Q: The target is 4-hydroxybenzoyl-CoA thioesterase from the PVC group.

Target sequence: MPSTHTITRRVEFSETDQAGIVHYSNFFRYMEACEHDFFRALGTSIVDKTSGVGWPRVHASCEYRKPLFFEDEFTITLRVTGKTSKSIGYEFLFTKDGDEIANGGLTICCVRRDDTGAMKATDIPPDLAAKIEVAADN

Starting minibinder: MYMKIIIYILLNFDDDADDDFKKIKKKADDEALKALSFKYKPDDDDENAKIIILIDDDDDDDDDDFYERVARDLFRLALNVLLR

The predicted pose of the binder on its target:
Amino acid sequence: MPSTHTITRRVEFSETDQAGIVHYSNFFRYMEACEHDFFRALGTSIVDKTSGVGWPRVHASCEYRKPLFFEDEFTITLRVTGKTSKSIGYEFLFTKDGDEIANGGLTICCVRRDDTGAMKATDIPPDLAAKIEVAADN
Amino acid sequence: MYMKIIIYILLNFDDDADDDFKKIKKKADDEALKALSFKYKPDDDDENAKIIILIDDDDDDDDDDFYERVARDLFRLALNVLLR
């Protein structure tokens, strides 16, 4: 069962400021893209009408160490750091040419709307929960 | 490291019995009490979610306008991206 996932991206012009440096908010969008690709690699999608669950993020963080510039090619490696009955935690390592660029984190919660439309925390669908392993400590 | 950003999105549920939610809320309350650089709370009365944005950077020359721009960008990110 996978506990890690890696994607490679190239910085697009629209992601940078006037100095050619990736705007800090886009690191959260990169984390989201990696997570969506992780779900696809599991054979599902973050939006799954069959299950009827949603996955709001309840925590996000990023520590920025080095900038990314327009045209840079970099990797994002997701590690599953925790899993409960209702939540998943991730850590994201951003690297370029062997250098650590940033370290990010996301926590997502499994939710479902009840008959009134109110959002409620719910158990992760069992078949999805079985596909995800927590990464071993380094 | 030259900057750290933390975004807490505290969802209101009818039943708050999940230990992970309690840990996240406790951590957000603790971090809000220890905020070193900047803490942003929007004026909105959104009863479904409370968003707390913490920004810590190493550049002592940054002014309040910088932090407000960063926090506003991140608040919109949280509403439009992270909560979806």

A: All structures and binding effects here are computed predictions, plausible but unmeasured.

Q: Binder V81, in the second helix, rests against target E32. Is V81T better, worse or equivalent?

A: Predicted equivalent, so the starting design remains the incumbent. Threonine only grazes target R29 and E32; this polar spot seems to accept either small side chain.

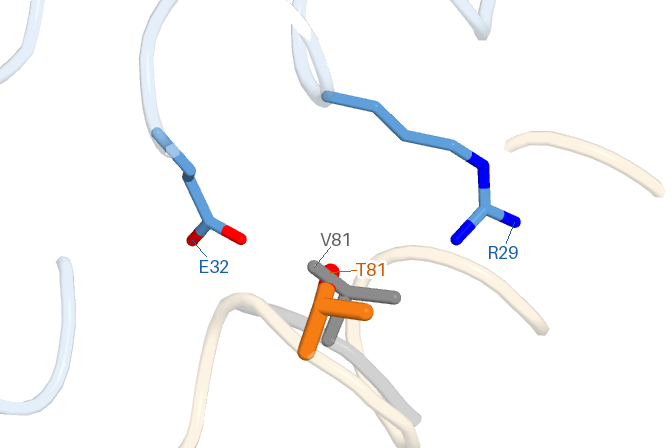
V81T beside target R29 and E32, with the old side chain gray, the new one orange and target residues blue. The close-ups each come from a single predicted structure, whose polar contacts are dashed; the discussion ignores those that don't recur across predictions.

Q: Binder I6, on the first strand, touches target H59. Should I6D go into affinity maturation?

A: Yes, it boosts predicted binding and becomes the incumbent. Aspartate hydrogen-bonds to H59, and a polar partner probably suits that histidine better than a hydrocarbon.

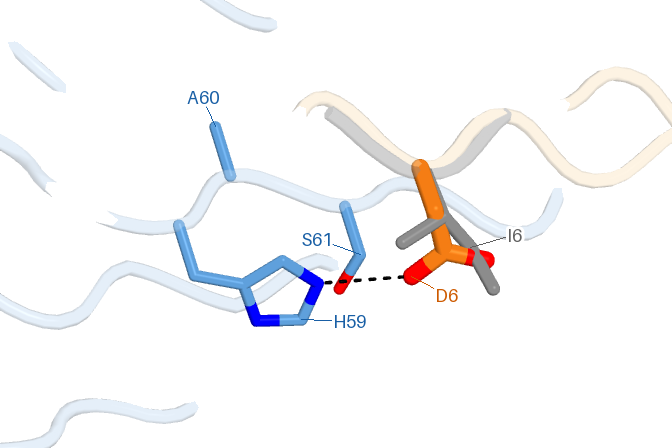
I6D with target H59, A60 and S61.

Q: Binder L11 meets target P56 and V58. Would L11I tighten or loosen the grip?

A: Neither, by prediction, so leucine stays. Isoleucine keeps both contacts and reaches target M119, apparently serving this hydrophobic patch equally well.

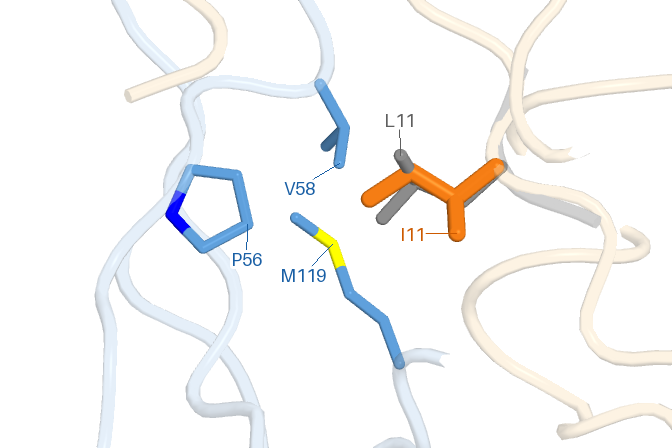
L11I with target P56, V58 and M119.

Q: Binder M1 touches target E63, binder F21 target V58, C109 and A121, and binder L77 target F28 and R29. How does M1E/F21G/L77Q rate?

A: A far worse binder in prediction, with no reliable placement. Charge repulsion, a lost aromatic ring and a polar group on a hydrophobic contact could each contribute.

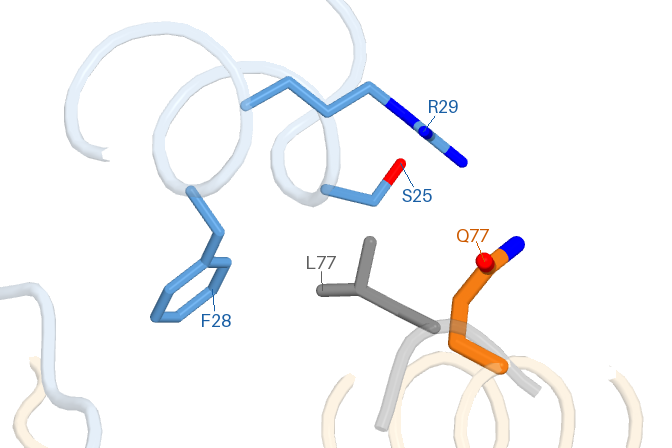
L77Q laid onto the earlier pose, with target S25, F28 and R29.

Q: Binder F13, in a loop, lies against target V111, M119, K120 and A121. Should F13L go forward?

A: It is optional; predicted binding is about the same, and the incumbent stands. Leucine keeps only M119, but binder D14 gains a backbone hydrogen bond to that residue, perhaps compensating.

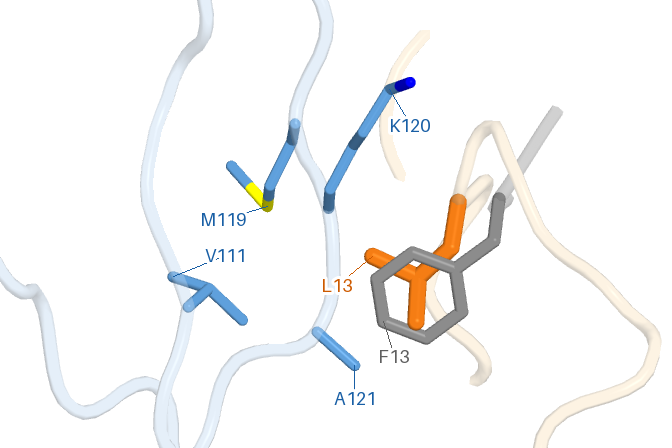
F13L with target V111, M119, K120 and A121.

Q: Binder K4 forms a salt bridge with target E63. What would K4V do to the grip?

A: Loosen it greatly, the prediction says, leaving no dependable pose. Valine suits strands, so the likely loss is lysine's reach and charge beside the glutamate.

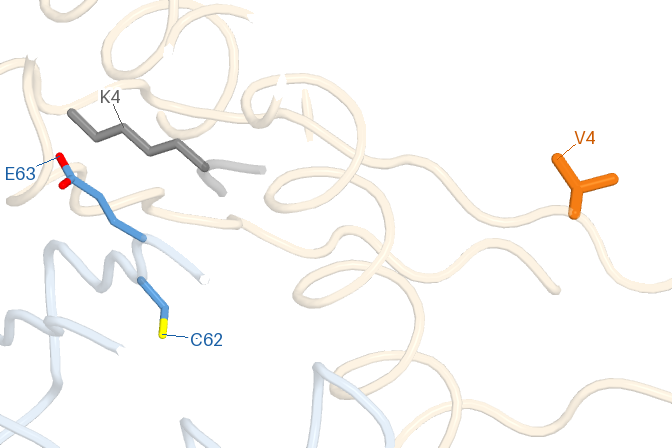
K4V laid onto the earlier pose, with target C62 and E63.

Q: Evaluate I5D/L11S/F21L. Binder I5 sits among target Y24, F28 and Y64, while binder L11 and F21 share target V58.

A: Predicted binding is far worse, and the placement is uncertain. Burying a charge among aromatic rings is a plausible cause, though the other mutations also trim hydrophobic surface.

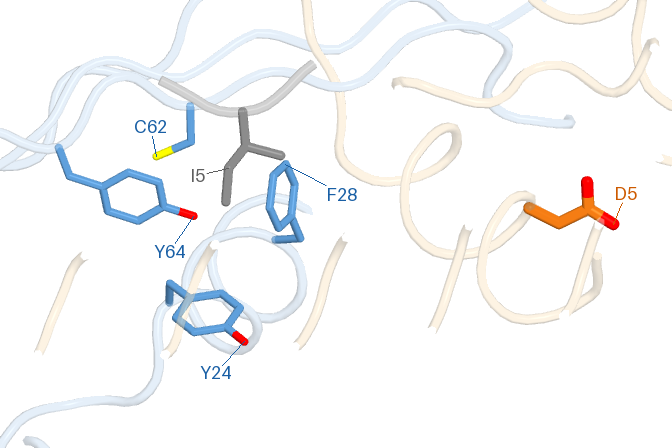
I5D laid onto the earlier pose, with target Y24, F28, C62 and Y64.

Q: Should M1I/I7L/I9V enter maturation? Binder M1 touches target E63; binder I7 and I9 touch target F28 and V58 and pair their backbones with target A60 and V58.

A: No, it severely undermines modelled binding. No trustworthy pose emerges. These conservative swaps hint that the strand needs particular shapes, but none can be singled out.

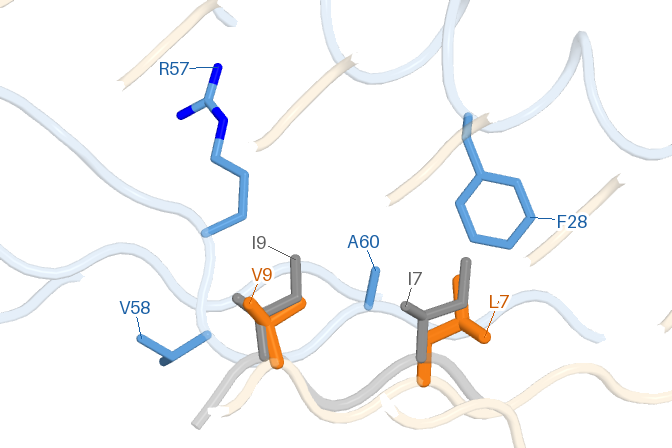
I7L and I9V with target F28, R57, V58 and A60.

Q: Binder A32 lies in a loop with no lasting target contact. Does A32G tighten or loosen things?

A: It tightens the predicted grip, and this candidate takes over, carrying I6D along. Glycine makes no steady contact either, and binder D18 and D20 lose bonds to target K86 and T84. The contacts don't explain the gain.

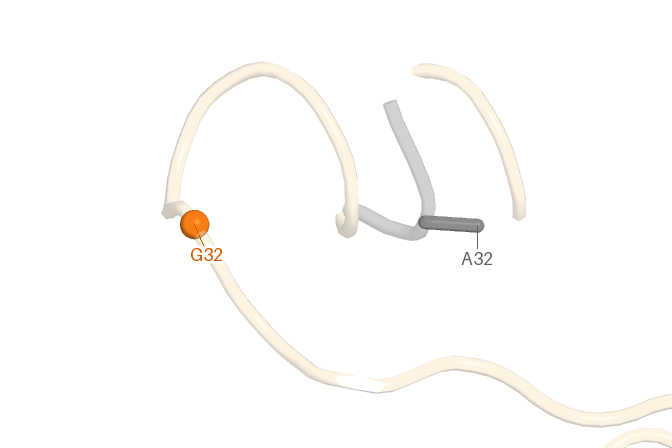
A32G, with the old binder laid onto the new pose.

Q: Back at binder I7, against target F28, is I7W better, worse or equivalent?

A: Far worse, as computed, with no convincing bound arrangement. Tryptophan is probably too bulky to fit while the backbone pairs with target A60.

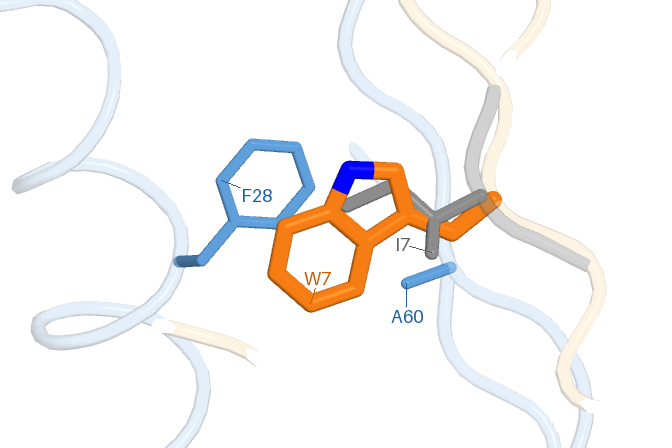
I7W with target F28 and A60.

Q: Binder L82, in the second helix, touches target R57 and A60 and shares a backbone hydrogen bond with R57. Is L82P worth including?

A: No, it is expected to weaken binding. The pose shifts, proline meets target K49, and binder I5, V70 and D73 lose contacts with target Y24. Proline may distort the helix end as well as removing leucine's packing.

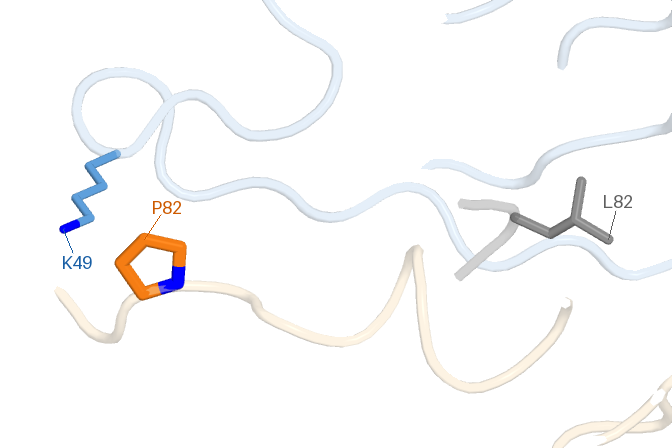
L82P with target K49, the old binder laid onto the new pose.

Q: Would M1H, where the binder touches target E63, alter the grip?

A: Likely not, by prediction, and the incumbent stays. Histidine adds a hydrogen bond to E63, perhaps worth little at a chain end where water competes.

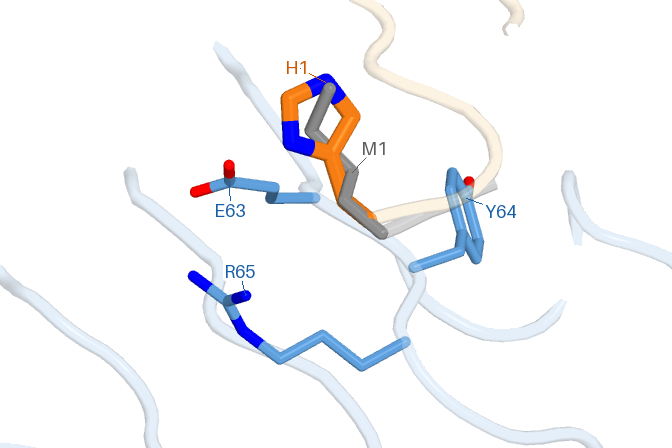
M1H with target E63, Y64 and R65.

Q: Evaluate L82M, replacing the leucine against target R57 and A60.

A: A worse binder, as modelled. Methionine holds no steady contact. Since it suits helices, both mutations here suggest that leucine's branched shape matters.

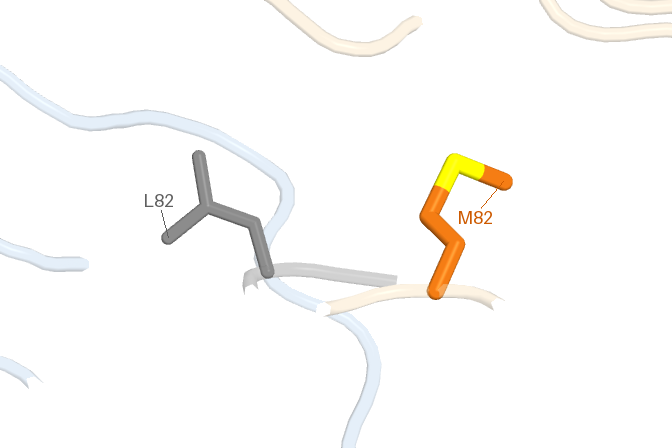
L82M, with the old binder laid onto the new pose.

Q: Should M1H/E47I/D57T go into maturation? Binder M1 touches target E63, while binder E47 and D57 lack stable target contacts.

A: Yes, predicted binding improves, and all three join the incumbent. Histidine hydrogen-bonds to E63, isoleucine settles against target M119, and threonine stays off the target. M1H alone changes little, so the new hydrophobic contact or reduced negative charge may help, but neither is isolated.

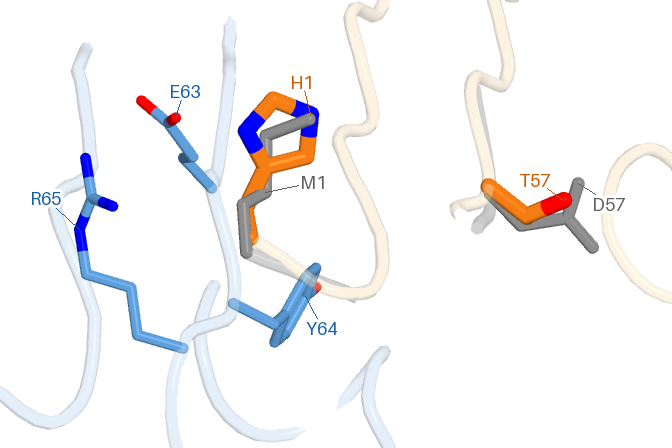
M1H and D57T, with target E63, Y64 and R65.

Q: Binder K39, in the second strand, has no persistent target contact. Tighter or looser with K39P?

A: Looser, in prediction. Proline makes no contact either; lacking a backbone NH, it may disrupt the binder's own sheet.

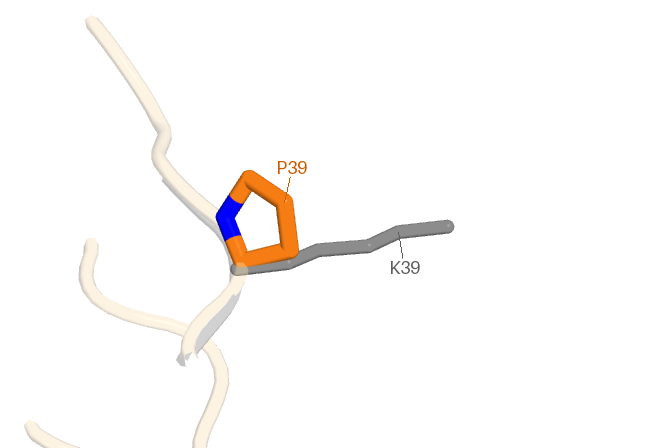
K39P in the binder.

Q: How does H1M/F13L/F38P compare? Binder H1 bonds to target E63, binder F13 covers the patch around target M119, and binder F38 lies off the interface.

A: It is predicted to bind worse. Leucine keeps the patch, but methionine only brushes target Y64, and binder Y2 loses its backbone bond to that residue. The proline, still off the target, may disturb the second strand, though the causes can't be separated.

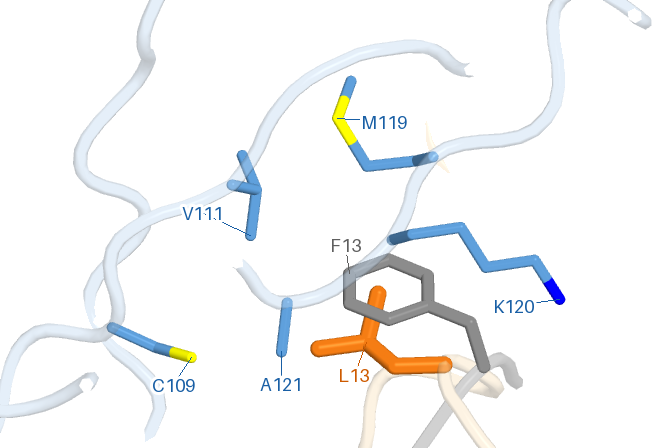
F13L with target C109, V111, M119, K120 and A121.

Q: Does L11M, at the contact with target P56 and V58, belong in maturation?

A: Optional; computed binding seems unaffected, and leucine stays. Methionine has no steady contact, suggesting that this packing contributes little.

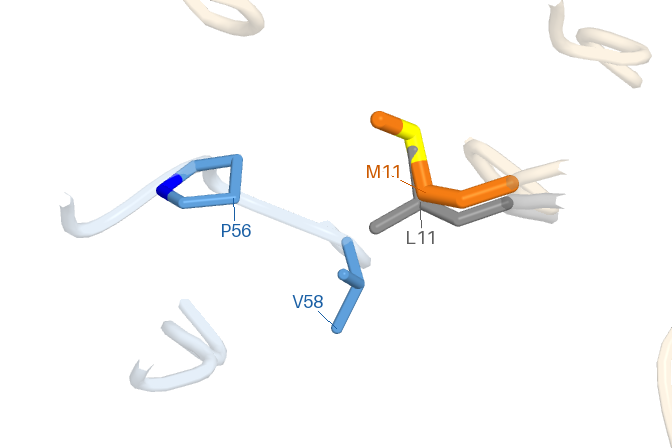
L11M with target P56 and V58.

Q: Binder A49, in the third strand, has no regular target partner. Would A49S tighten or loosen the grip?

A: Loosen it, as modelled. Serine gains no partner, while binder L11, D46 and I47 lose contacts with target V58, R113 and M119, respectively. The hydroxyl may unsettle the fold that positions them.

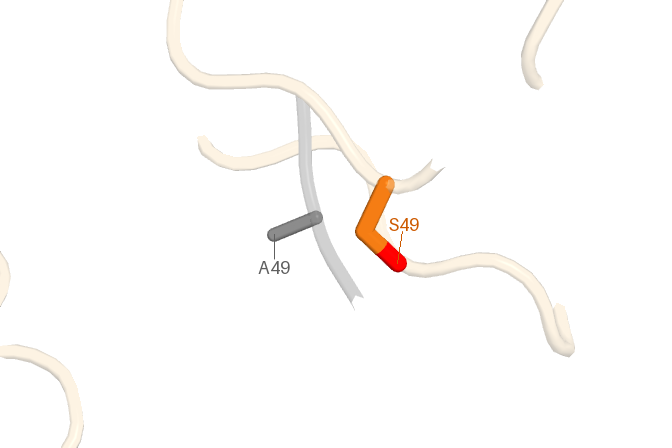
A49S in the binder.

Q: Binder L83 just brushes target P56. Is L83Y better, worse or equivalent?

A: Worse, by prediction. Tyrosine finds no stable contact, the pose moves, and binder V70, D73 and L74 lose contacts with target Y24. The larger ring may reseat the second helix.

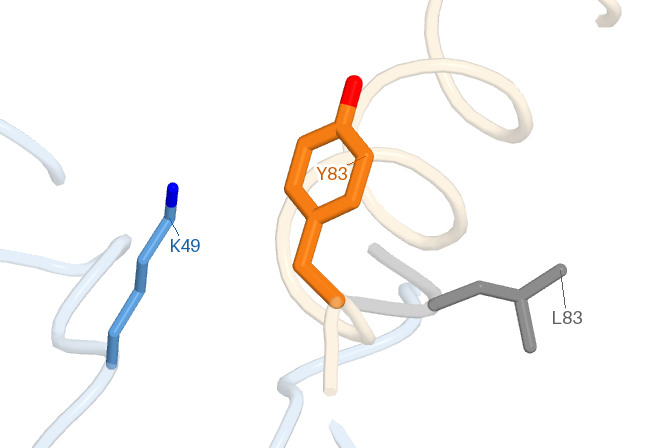
L83Y with target K49, the old binder laid onto the new pose.

Q: Which candidate is best overall?

A: The one carrying M1H/I6D/A32G/E47I/D57T. It is predicted to be far better than the start, with a confidently modelled interface.

Its sequence: HYMKIDIYILLNFDDDADDDFKKIKKKADDEGLKALSFKYKPDDDDINAKIIILIDTDDDDDDDDFYERVARDLFRLALNVLLR

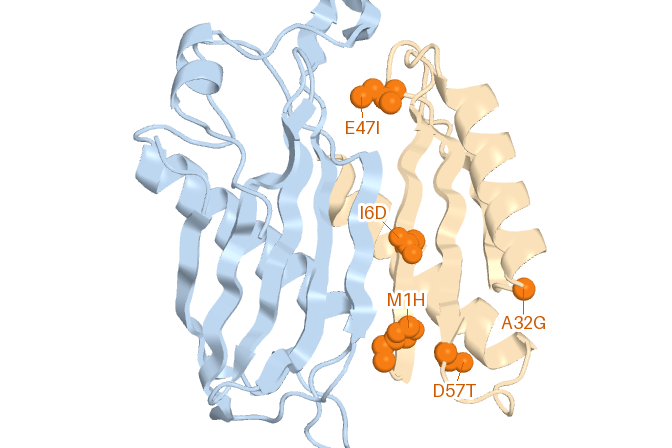
The final complex, target pale blue and binder pale orange, with side chains that differ from the start as orange spheres.

Q: What does this target want from a binder?

A: The predictions favor a strand whose backbone pairs with target V58, A60, C62 and Y64. On one face, hydrophobic binder M3, I5, I7 and I9 cover target Y24, F28, Y64 and V58. On the other, polar partners suit: binder K4 beside target E63, and binder D6 beside target H59.

Binder F13 and I47 give target M119 hydrophobic company. The second helix lays binder V70, L74 and L77 across target Y24 and F28, with leucine preferred at binder position 82, near target R57. Binder positions 1, 11, 13 and 81 tolerate some variation.

The predictions argue against great bulk at binder position 7, valine at 4, tyrosine at 83 and, less certainly, charge at 5. The supporting fold appears to matter too: they favor glycine at binder position 32, alanine at 49, and keeping proline out of the second strand and the helix end.